Scientist: What is the target, and where is the site?

Colleague: It is a TIGR02391 family protein from Micromonospora, possibly just one domain. The site is mostly helical, with both nonpolar and charged side chains.

Scientist: The target sequence is: MHPTVYQAAGALFADVHYSKAVLAAFQAVELQVQTKSGLTETGVPLMHRAFNPQSPIIDVARHDGRNAQDEREGFRFLFAGAMAGLRNPRAHGADLPDSEAEAIEYLALASALLHRI

The starting binder, a nanobody numbered sequentially along its chain, is: QVQLQESGGGLVQPGGSLRLSCAASGSISSMYVMGWYRQAPGKQREPVAISVGSGHTLYAEPVKGRFTISRDNAQNKVYLQMNSLKPEDTAVYYCWLFDLLRNTDSWGQGTQVTVSS

A model of the two together, with the target as the first chain:
Amino acid sequence: MHPTVYQAAGALFADVHYSKAVLAAFQAVELQVQTKSGLTETGVPLMHRAFNPQSPIIDVARHDGRNAQDEREGFRFLFAGAMAGLRNPRAHGADLPDSEAEAIEYLALASALLHRI
Amino acid sequence: QVQLQESGGGLVQPGGSLRLSCAASGSISSMYVMGWYRQAPGKQREPVAISVGSGHTLYAEPVKGRFTISRDNAQNKVYLQMNSLKPEDTAVYYCWLFDLLRNTDSWGQGTQVTVSS
């Protein structure tokens, strides 16, 4: 588990506040992207601009050539989708009944995204 | 290393439907992100639909409302139901897996979908 995820979400998860833990983890992802890109945008627009495959500010690729482009497209899709689907609904005060198992899955995604940047 | 094999492609008329299937060589974990990319002639491979864990799905804007991704972990399969097909959906469709814990991916060989009158 990435240290930033543990620091953001660990206490909330241990206290059985799973939705808040997930929200905290993806807020931390957003903050790291803002910090590393120098952008002040938020949410989906931030991710589209930071991870633009044609002109990436943050380059997630670990391979060259065609594999690199696949990585850029895929990770942009994951970062933007996480903001739209995981962070935003929980940020608007919705009480989402995340189970422990679901929270673990979503925190693992946040961890993997942070390891990529 | 999980191996992936696609099936279900073919020739279909506009407005028709196809169901793609992807068989995994091992057990599908909730720590796998699984999905579908496509590559149209002369274009880069792009994400189409992605399933995170047991409940979260992401769709590319051009396919929202028409395509549905689903998992069958008991059968080690992932499906893409494609409805209301259009000529612009013509592409080779690739099954894709990303292991959140190992931060590694796997690709299938691709299956051709052709939408033409």
């Amino acid at each position: 588990m990435h240290p930033t995820v543990y620091q953001a979400a660990g206490a909330l998860f241990a206290d059985v506040h799973y939705s808040k833990a997930v929200l905290a983890a993806f807020q931390a992802v957003e903050l790291q992207v803002q910090t590393k890109s120098g952008l002040t945008e938020t949410g989906v627009p931030l991710m589209h601009r930071a991870f633009n495959p044609q002109s990436p500010i943050i380059d997630v690729a670990r391979h060259d050539g065609r594999n690199a482009q696949d990585e850029r497209e895929g990770f942009r899709f994951l970062f933007a989708g996480a903001m739209a689907g995981l962070r935003n609904p929980r940020a608007h005060g919705a009480d989402l009944p995340d189970s422990e198992a679901e929270a673990i899955e979503y925190l693992a995604l946040a961890s993997a995204l942070l390891h990529r940047i | 290393q999980v191996q992936l094999q696609e099936s279900g492609g073919g020739l279909v008329q506009p407005g028709g439907s196809l169901r793609l299937s992807c068989a995994a060589s091992g057990s599908i974990s909730s720590m796998y992100v699984m999905g579908w990319y496509r590559q149209a002639p002369g274009k880069q491979r792009e994400p189409v639909a992605i399933s995170v864990g047991s409940g979260h799905t992401l769709y590319a804007e051009p396919v929202k409302g028409r395509f549905t991704i689903s998992r069958d972990n008991a059968q080690n399969k992932v499906y893409l139901q494609m409805n209301s097909l259009k000529p612009e959906d013509t592409a080779v469709y690739y099954c894709w897996l990303f292991d959140l814990l190992r931060n590694t991916d796997s690709w299938g060989q691709g299956t051709q979908v052709t939408v033409s009158s």

How do they meet?

Colleague: The binder's CDR2 lies against target Phe77, Leu78, Leu86 and Tyr106. CDR1 meets target Ile104 and Glu105, CDR3 reaches Phe75 and Leu109, and framework Arg45 forms a salt bridge with target Asp70. Nothing here is measured: all structures and effects on binding are a model's predictions.

Scientist: What does the replacement H56F do in CDR2?

Colleague: Predicted affinity is much higher, making this mutant the current lead. Phe56 keeps histidine's contacts with target Gly85, Leu86 and Tyr106 and adds Ala82. Binder Leu58 gains target Leu78, though binder Ser54 loses a hydrogen bond to target Glu105. A nonpolar ring probably suits this greasy patch better than a polar one.

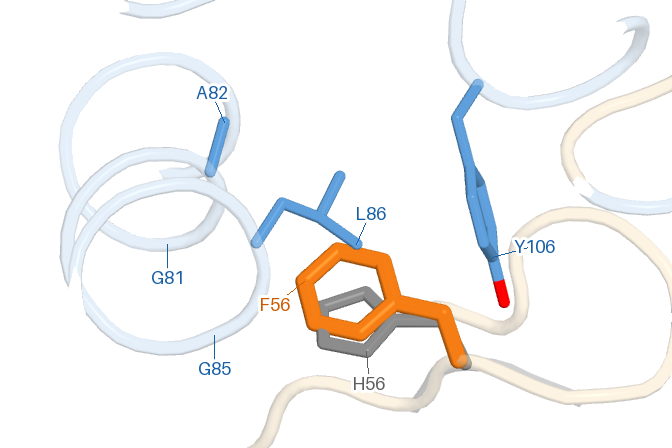
H56F near target Ala82, Gly85, Leu86 and Tyr106, with the old side chain gray, the new one orange and target residues blue. Only one of the repeated predictions is pictured each time, with dashes for its possible hydrogen bonds; the text counts only contacts that most of the models share.

Scientist: And F56V at the same position?

Colleague: It comes out far behind the current lead in the prediction. Valine still touches target Leu86 and Tyr106 but loses Ala82 and Gly85. It seems too short to cover the patch.

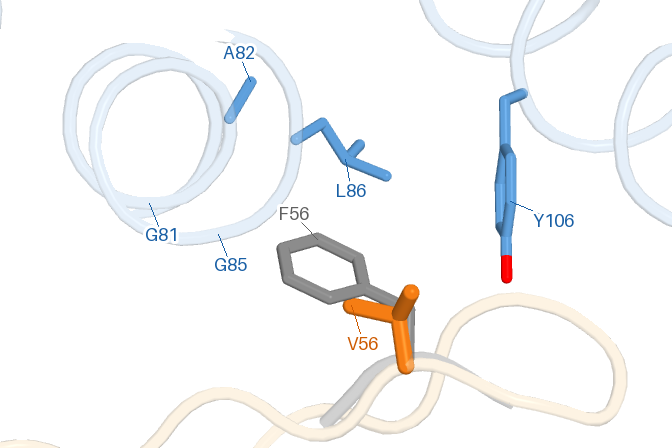
F56V beside target Ala82, Gly85, Leu86 and Tyr106.

Scientist: What about I50N, also in CDR2?

Colleague: The mutant ranks much lower. Ile50 rests against target Phe77 and Leu78, whereas asparagine yields no reliable model of the complex. Burying an amide against those nonpolar residues is plausibly costly.

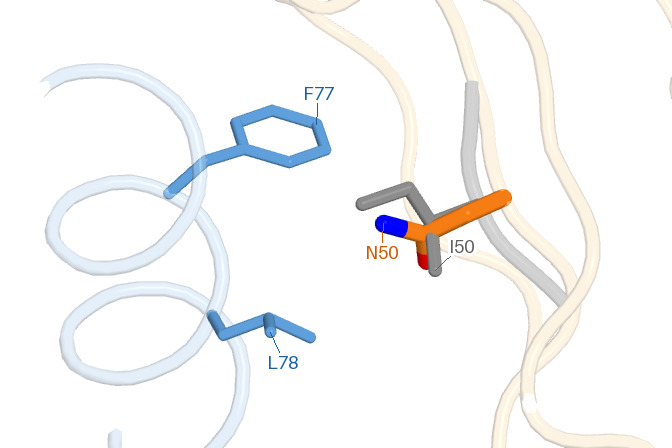
I50N overlaid on the earlier design's pose, with target Phe77 and Leu78.

Scientist: How do S54G and F56W fare together?

Colleague: Predicted affinity is about unchanged, so we keep the current lead. Position 54 only grazes target Glu105 either way. Trp56 adds target Gly81 and Leu109, but binder Val52 loses Leu109 and binder Leu58 loses target Leu78. The larger ring may gain at its neighbours' expense.

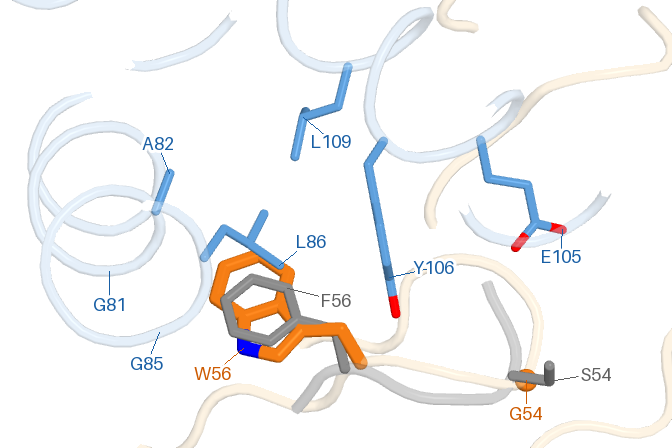
S54G and F56W with target Gly81, Leu86, Glu105, Tyr106 and Leu109.

Scientist: And M31L in CDR1, with G53R in CDR2?

Colleague: The modelled interaction gets weaker. Met31 touches target Ile104, Glu105 and Ala108, while leucine keeps only Glu105. Binder Arg53 and Ser54 gain hydrogen bonds to that glutamate, Arg53 through its backbone, but binder Val52 and Leu58 each lose a target leucine. Lost packing may outweigh the bonds, though neither replacement can be singled out.

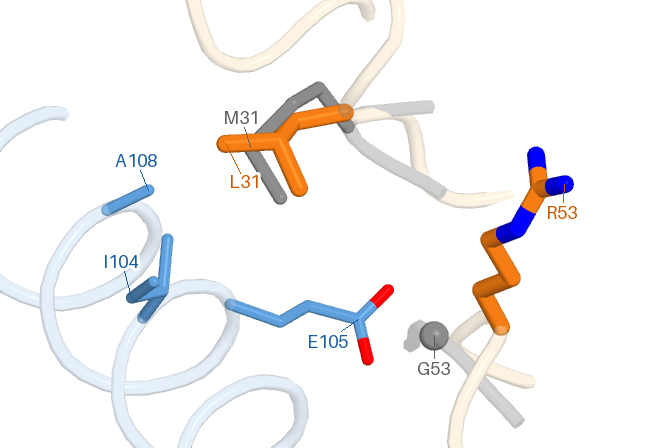
M31L and G53R near target Ile104, Glu105 and Ala108.

Scientist: What happens with L58E in CDR2?

Colleague: Predicted affinity is far lower. Leu58 lies on target Phe77, Leu78 and Gly81, and with glutamate the binder's placement becomes uncertain. This surface probably cannot compensate a charge for the water it sheds.

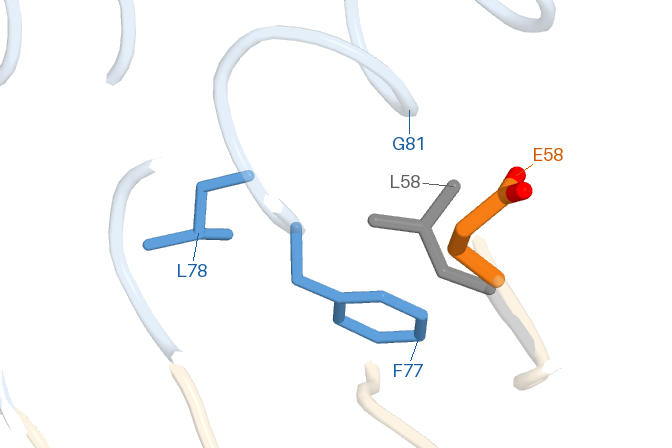
L58E superimposed on the earlier design's pose, with target Phe77, Leu78 and Gly81.

Scientist: Suppose I50R is combined with F56W?

Colleague: That ranks far below the current lead. No dependable pose emerges to compare with the nonpolar contacts of Ile50 and Phe56. Tryptophan was tolerated alongside S54G, so I suspect the long, charged arginine facing target Phe77 and Leu78.

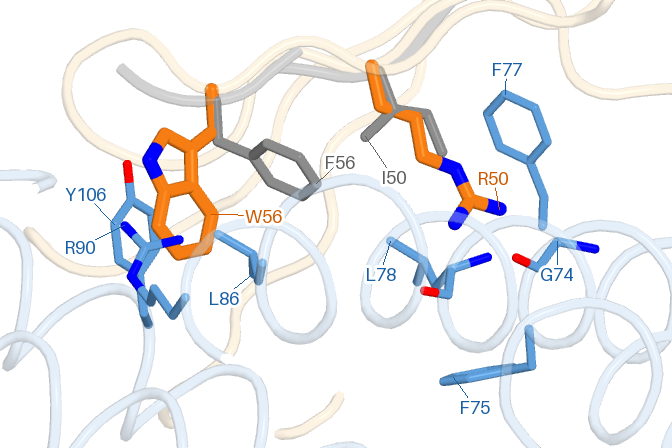
I50R and F56W placed on the earlier design's pose, with target Phe77, Leu78, Leu86 and Tyr106.

Scientist: What about M31L with L58N?

Colleague: They come out roughly level in the prediction, and the current lead stays. Leu31 again keeps only target Glu105. Asn58 holds target Phe77 and Gly81, but both it and binder Ile50 lose target Leu78. The contacts don't explain why these losses cost so little.

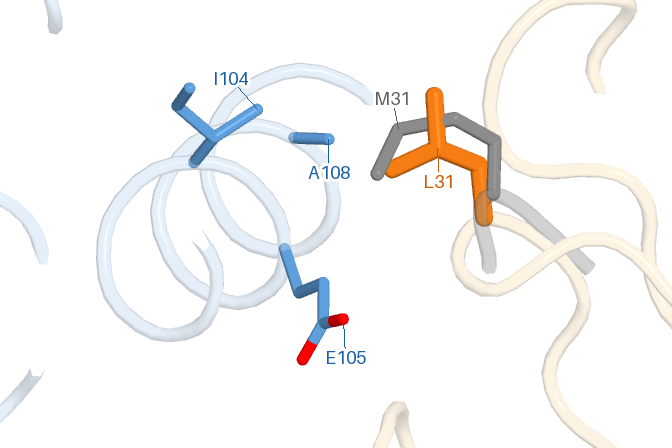
M31L beside target Ile104, Glu105 and Ala108.

Scientist: And M31D with S54G?

Colleague: The modelled interaction gets much weaker. The complex cannot be placed with confidence, so the new contacts are unknown. Aspartate would put a negative charge where Met31 meets target Ile104 and Glu105. Repulsion is a reasonable guess, since S54G was tolerated in another pairing.

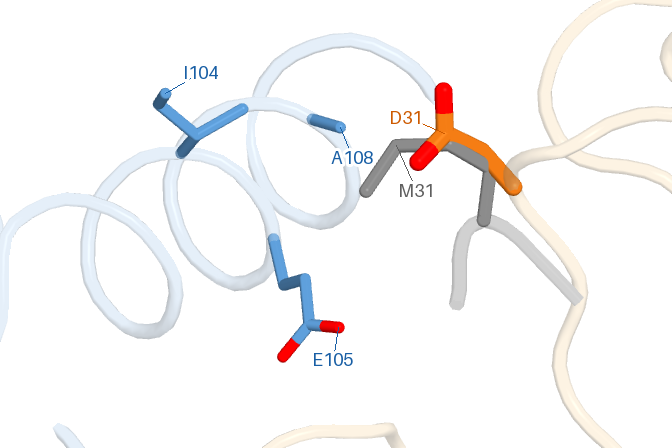
M31D near target Ile104, Glu105 and Ala108.

Scientist: What comes of S54Y plus N103W, in CDR3?

Colleague: This mutant falls far behind in the prediction. Both replacements turn glancing contacts into packing: Tyr54 on target Ala101, Glu102 and Glu105, and Trp103 on target Ala112 and His115. Binder Val52 loses target Leu109, however. Large rings near these charged regions may disturb the fit, but their effects can't be separated.

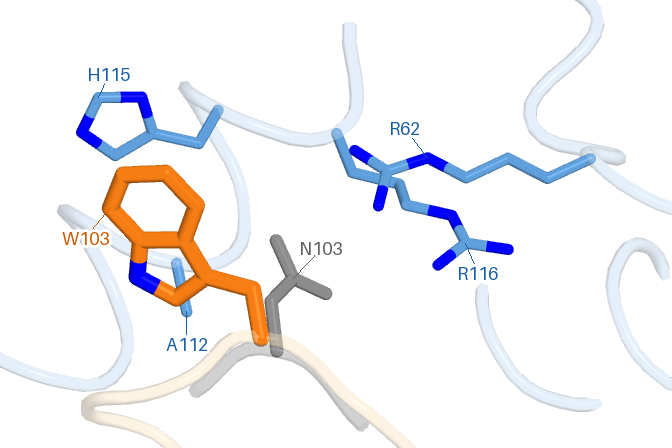
N103W with target Arg62, Ala112, His115 and Arg116.

Scientist: How does L58Q do alone?

Colleague: It ranks lower. Glutamine keeps target Phe77 and Gly81 but gives up Leu78. Asparagine did likewise without an overall penalty, albeit alongside M31L, so that lost contact may not be the whole explanation.

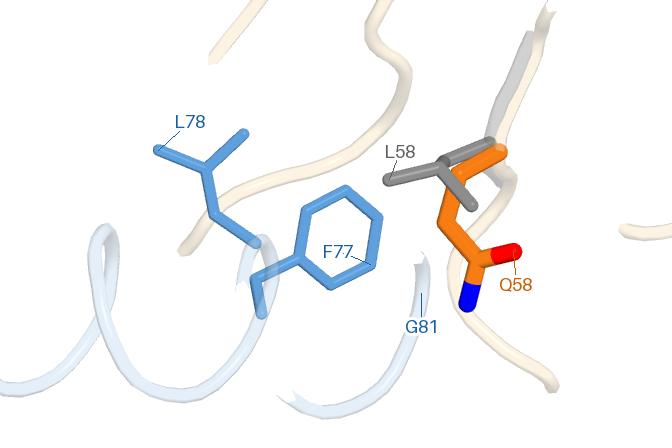
L58Q next to target Phe77, Leu78 and Gly81.

Scientist: And M31L paired with L58D?

Colleague: Predicted affinity is much lower, with no trustworthy pose from which to read contacts. This mutant differs from the roughly neutral M31L and L58N pair only by an acid in place of an amide. As with glutamate, negative charge beside target Phe77 and Leu78 is the likely problem.

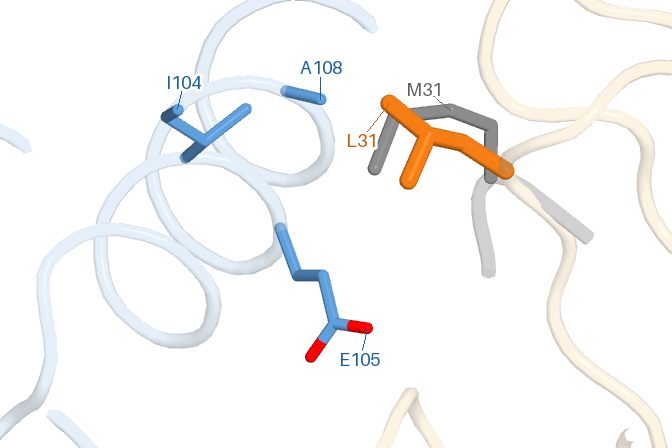
M31L alongside target Ile104, Glu105 and Ala108.

Scientist: What do G53V and Y59W do in CDR2?

Colleague: Together they rank much lower. Gly53 only brushes target Glu105, while valine packs against both Glu105 and Tyr106. Binder Phe56 then loses that tyrosine, and binder Val52 loses target Leu109. Position 59 hardly reaches target Phe77 with either ring, so I suspect valine unsettles the loop, though the pair leaves that open.

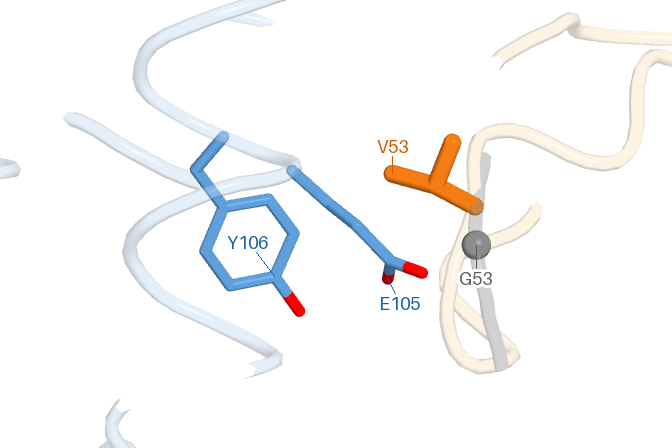
G53V by target Glu105 and Tyr106.

Scientist: How about V52L in CDR2, with F98Y in CDR3?

Colleague: Predicted affinity is higher, and this becomes the current lead, retaining H56F. Leu52 keeps valine's contact with target Tyr106 and trades Leu109 for Glu105. Binder Ser54 gains hydrogen bonds to target Glu105 and Tyr106. Tyr98 rests on target Phe75 just as phenylalanine did. CDR2 may be better seated, but neither replacement can take the credit alone.

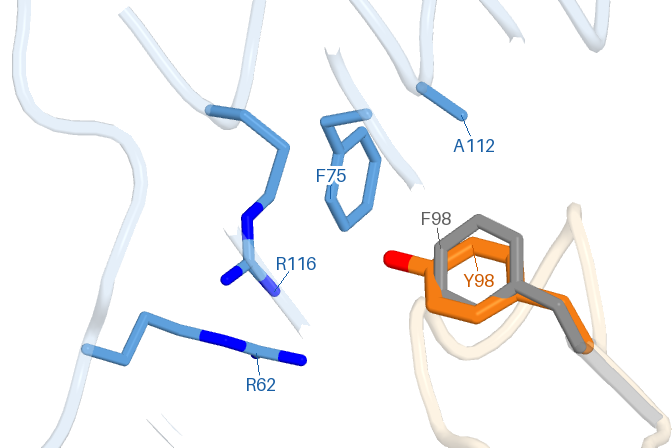
F98Y with target Arg62, Phe75, Ala112 and Arg116.

Scientist: What if M31Q is combined with the reversal Y98F?

Colleague: The mutant lands well behind the current lead in the prediction. Unlike Met31 on target Ile104 and Glu105, glutamine makes no stable contact. Position 98 still meets target Phe75, but binder Ile50 loses target Leu78, and binder Asn103 swaps its backbone hydrogen bond with target Arg62 for a bond to Arg116. Either replacement could contribute.

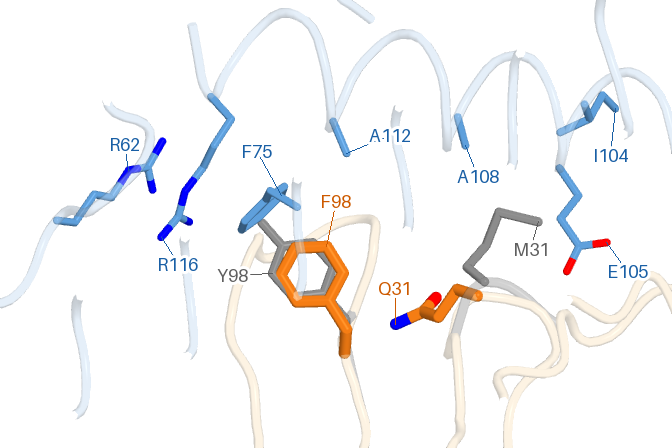
M31Q and Y98F with target Arg62, Phe75, Ile104, Glu105 and Arg116.

Scientist: And L52F?

Colleague: The modelled interaction gets far weaker. Phenylalanine keeps target Glu105 and reaches Leu109, but loses Tyr106, which both valine and leucine touch. The ring may be too bulky to sit the same way.

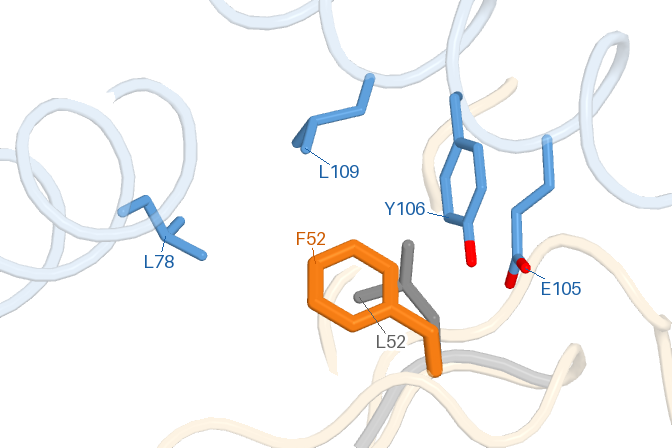
L52F among target Leu78, Glu105, Tyr106 and Leu109.

Scientist: Which design is best overall?

Colleague: The one carrying H56F, V52L and F98Y. Its predicted affinity is far higher than the start's, and its interface is modelled with confidence.

Its sequence is: QVQLQESGGGLVQPGGSLRLSCAASGSISSMYVMGWYRQAPGKQREPVAISLGSGFTLYAEPVKGRFTISRDNAQNKVYLQMNSLKPEDTAVYYCWLYDLLRNTDSWGQGTQVTVSS

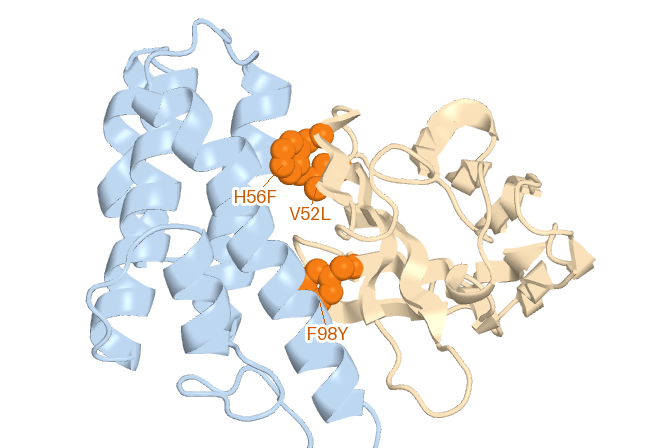
The whole final complex, with the target pale blue, the binder pale orange and side chains differing from the start as orange spheres.

Scientist: So what does this target want from a binder?

Colleague: The predictions favor a nonpolar CDR2 core: Phe56 against target Gly85, Leu86 and Tyr106, Ile50 and Leu58 on target Phe77, and Leu52 beside target Tyr106. Size matters: valine at 56 appears too small, tryptophan there shows no gain, and phenylalanine at 52 appears too large.

Around that core, they favor Met31 on target Ile104, Tyr98 on target Phe75 in combination with Leu52, and small Gly53 and Ser54 hydrogen bonding to target Glu105. Binder Arg45 on target Asp70 and binder Leu100 on target Ala108 and Leu109 also hold the final interface, though neither was varied.

They disfavor polar or charged residues at binder position 50, acids at 58 and probably aspartate or glutamine at 31. Extra bulk at 53, 54 or 103 is also suspect, although it appears only in paired replacements.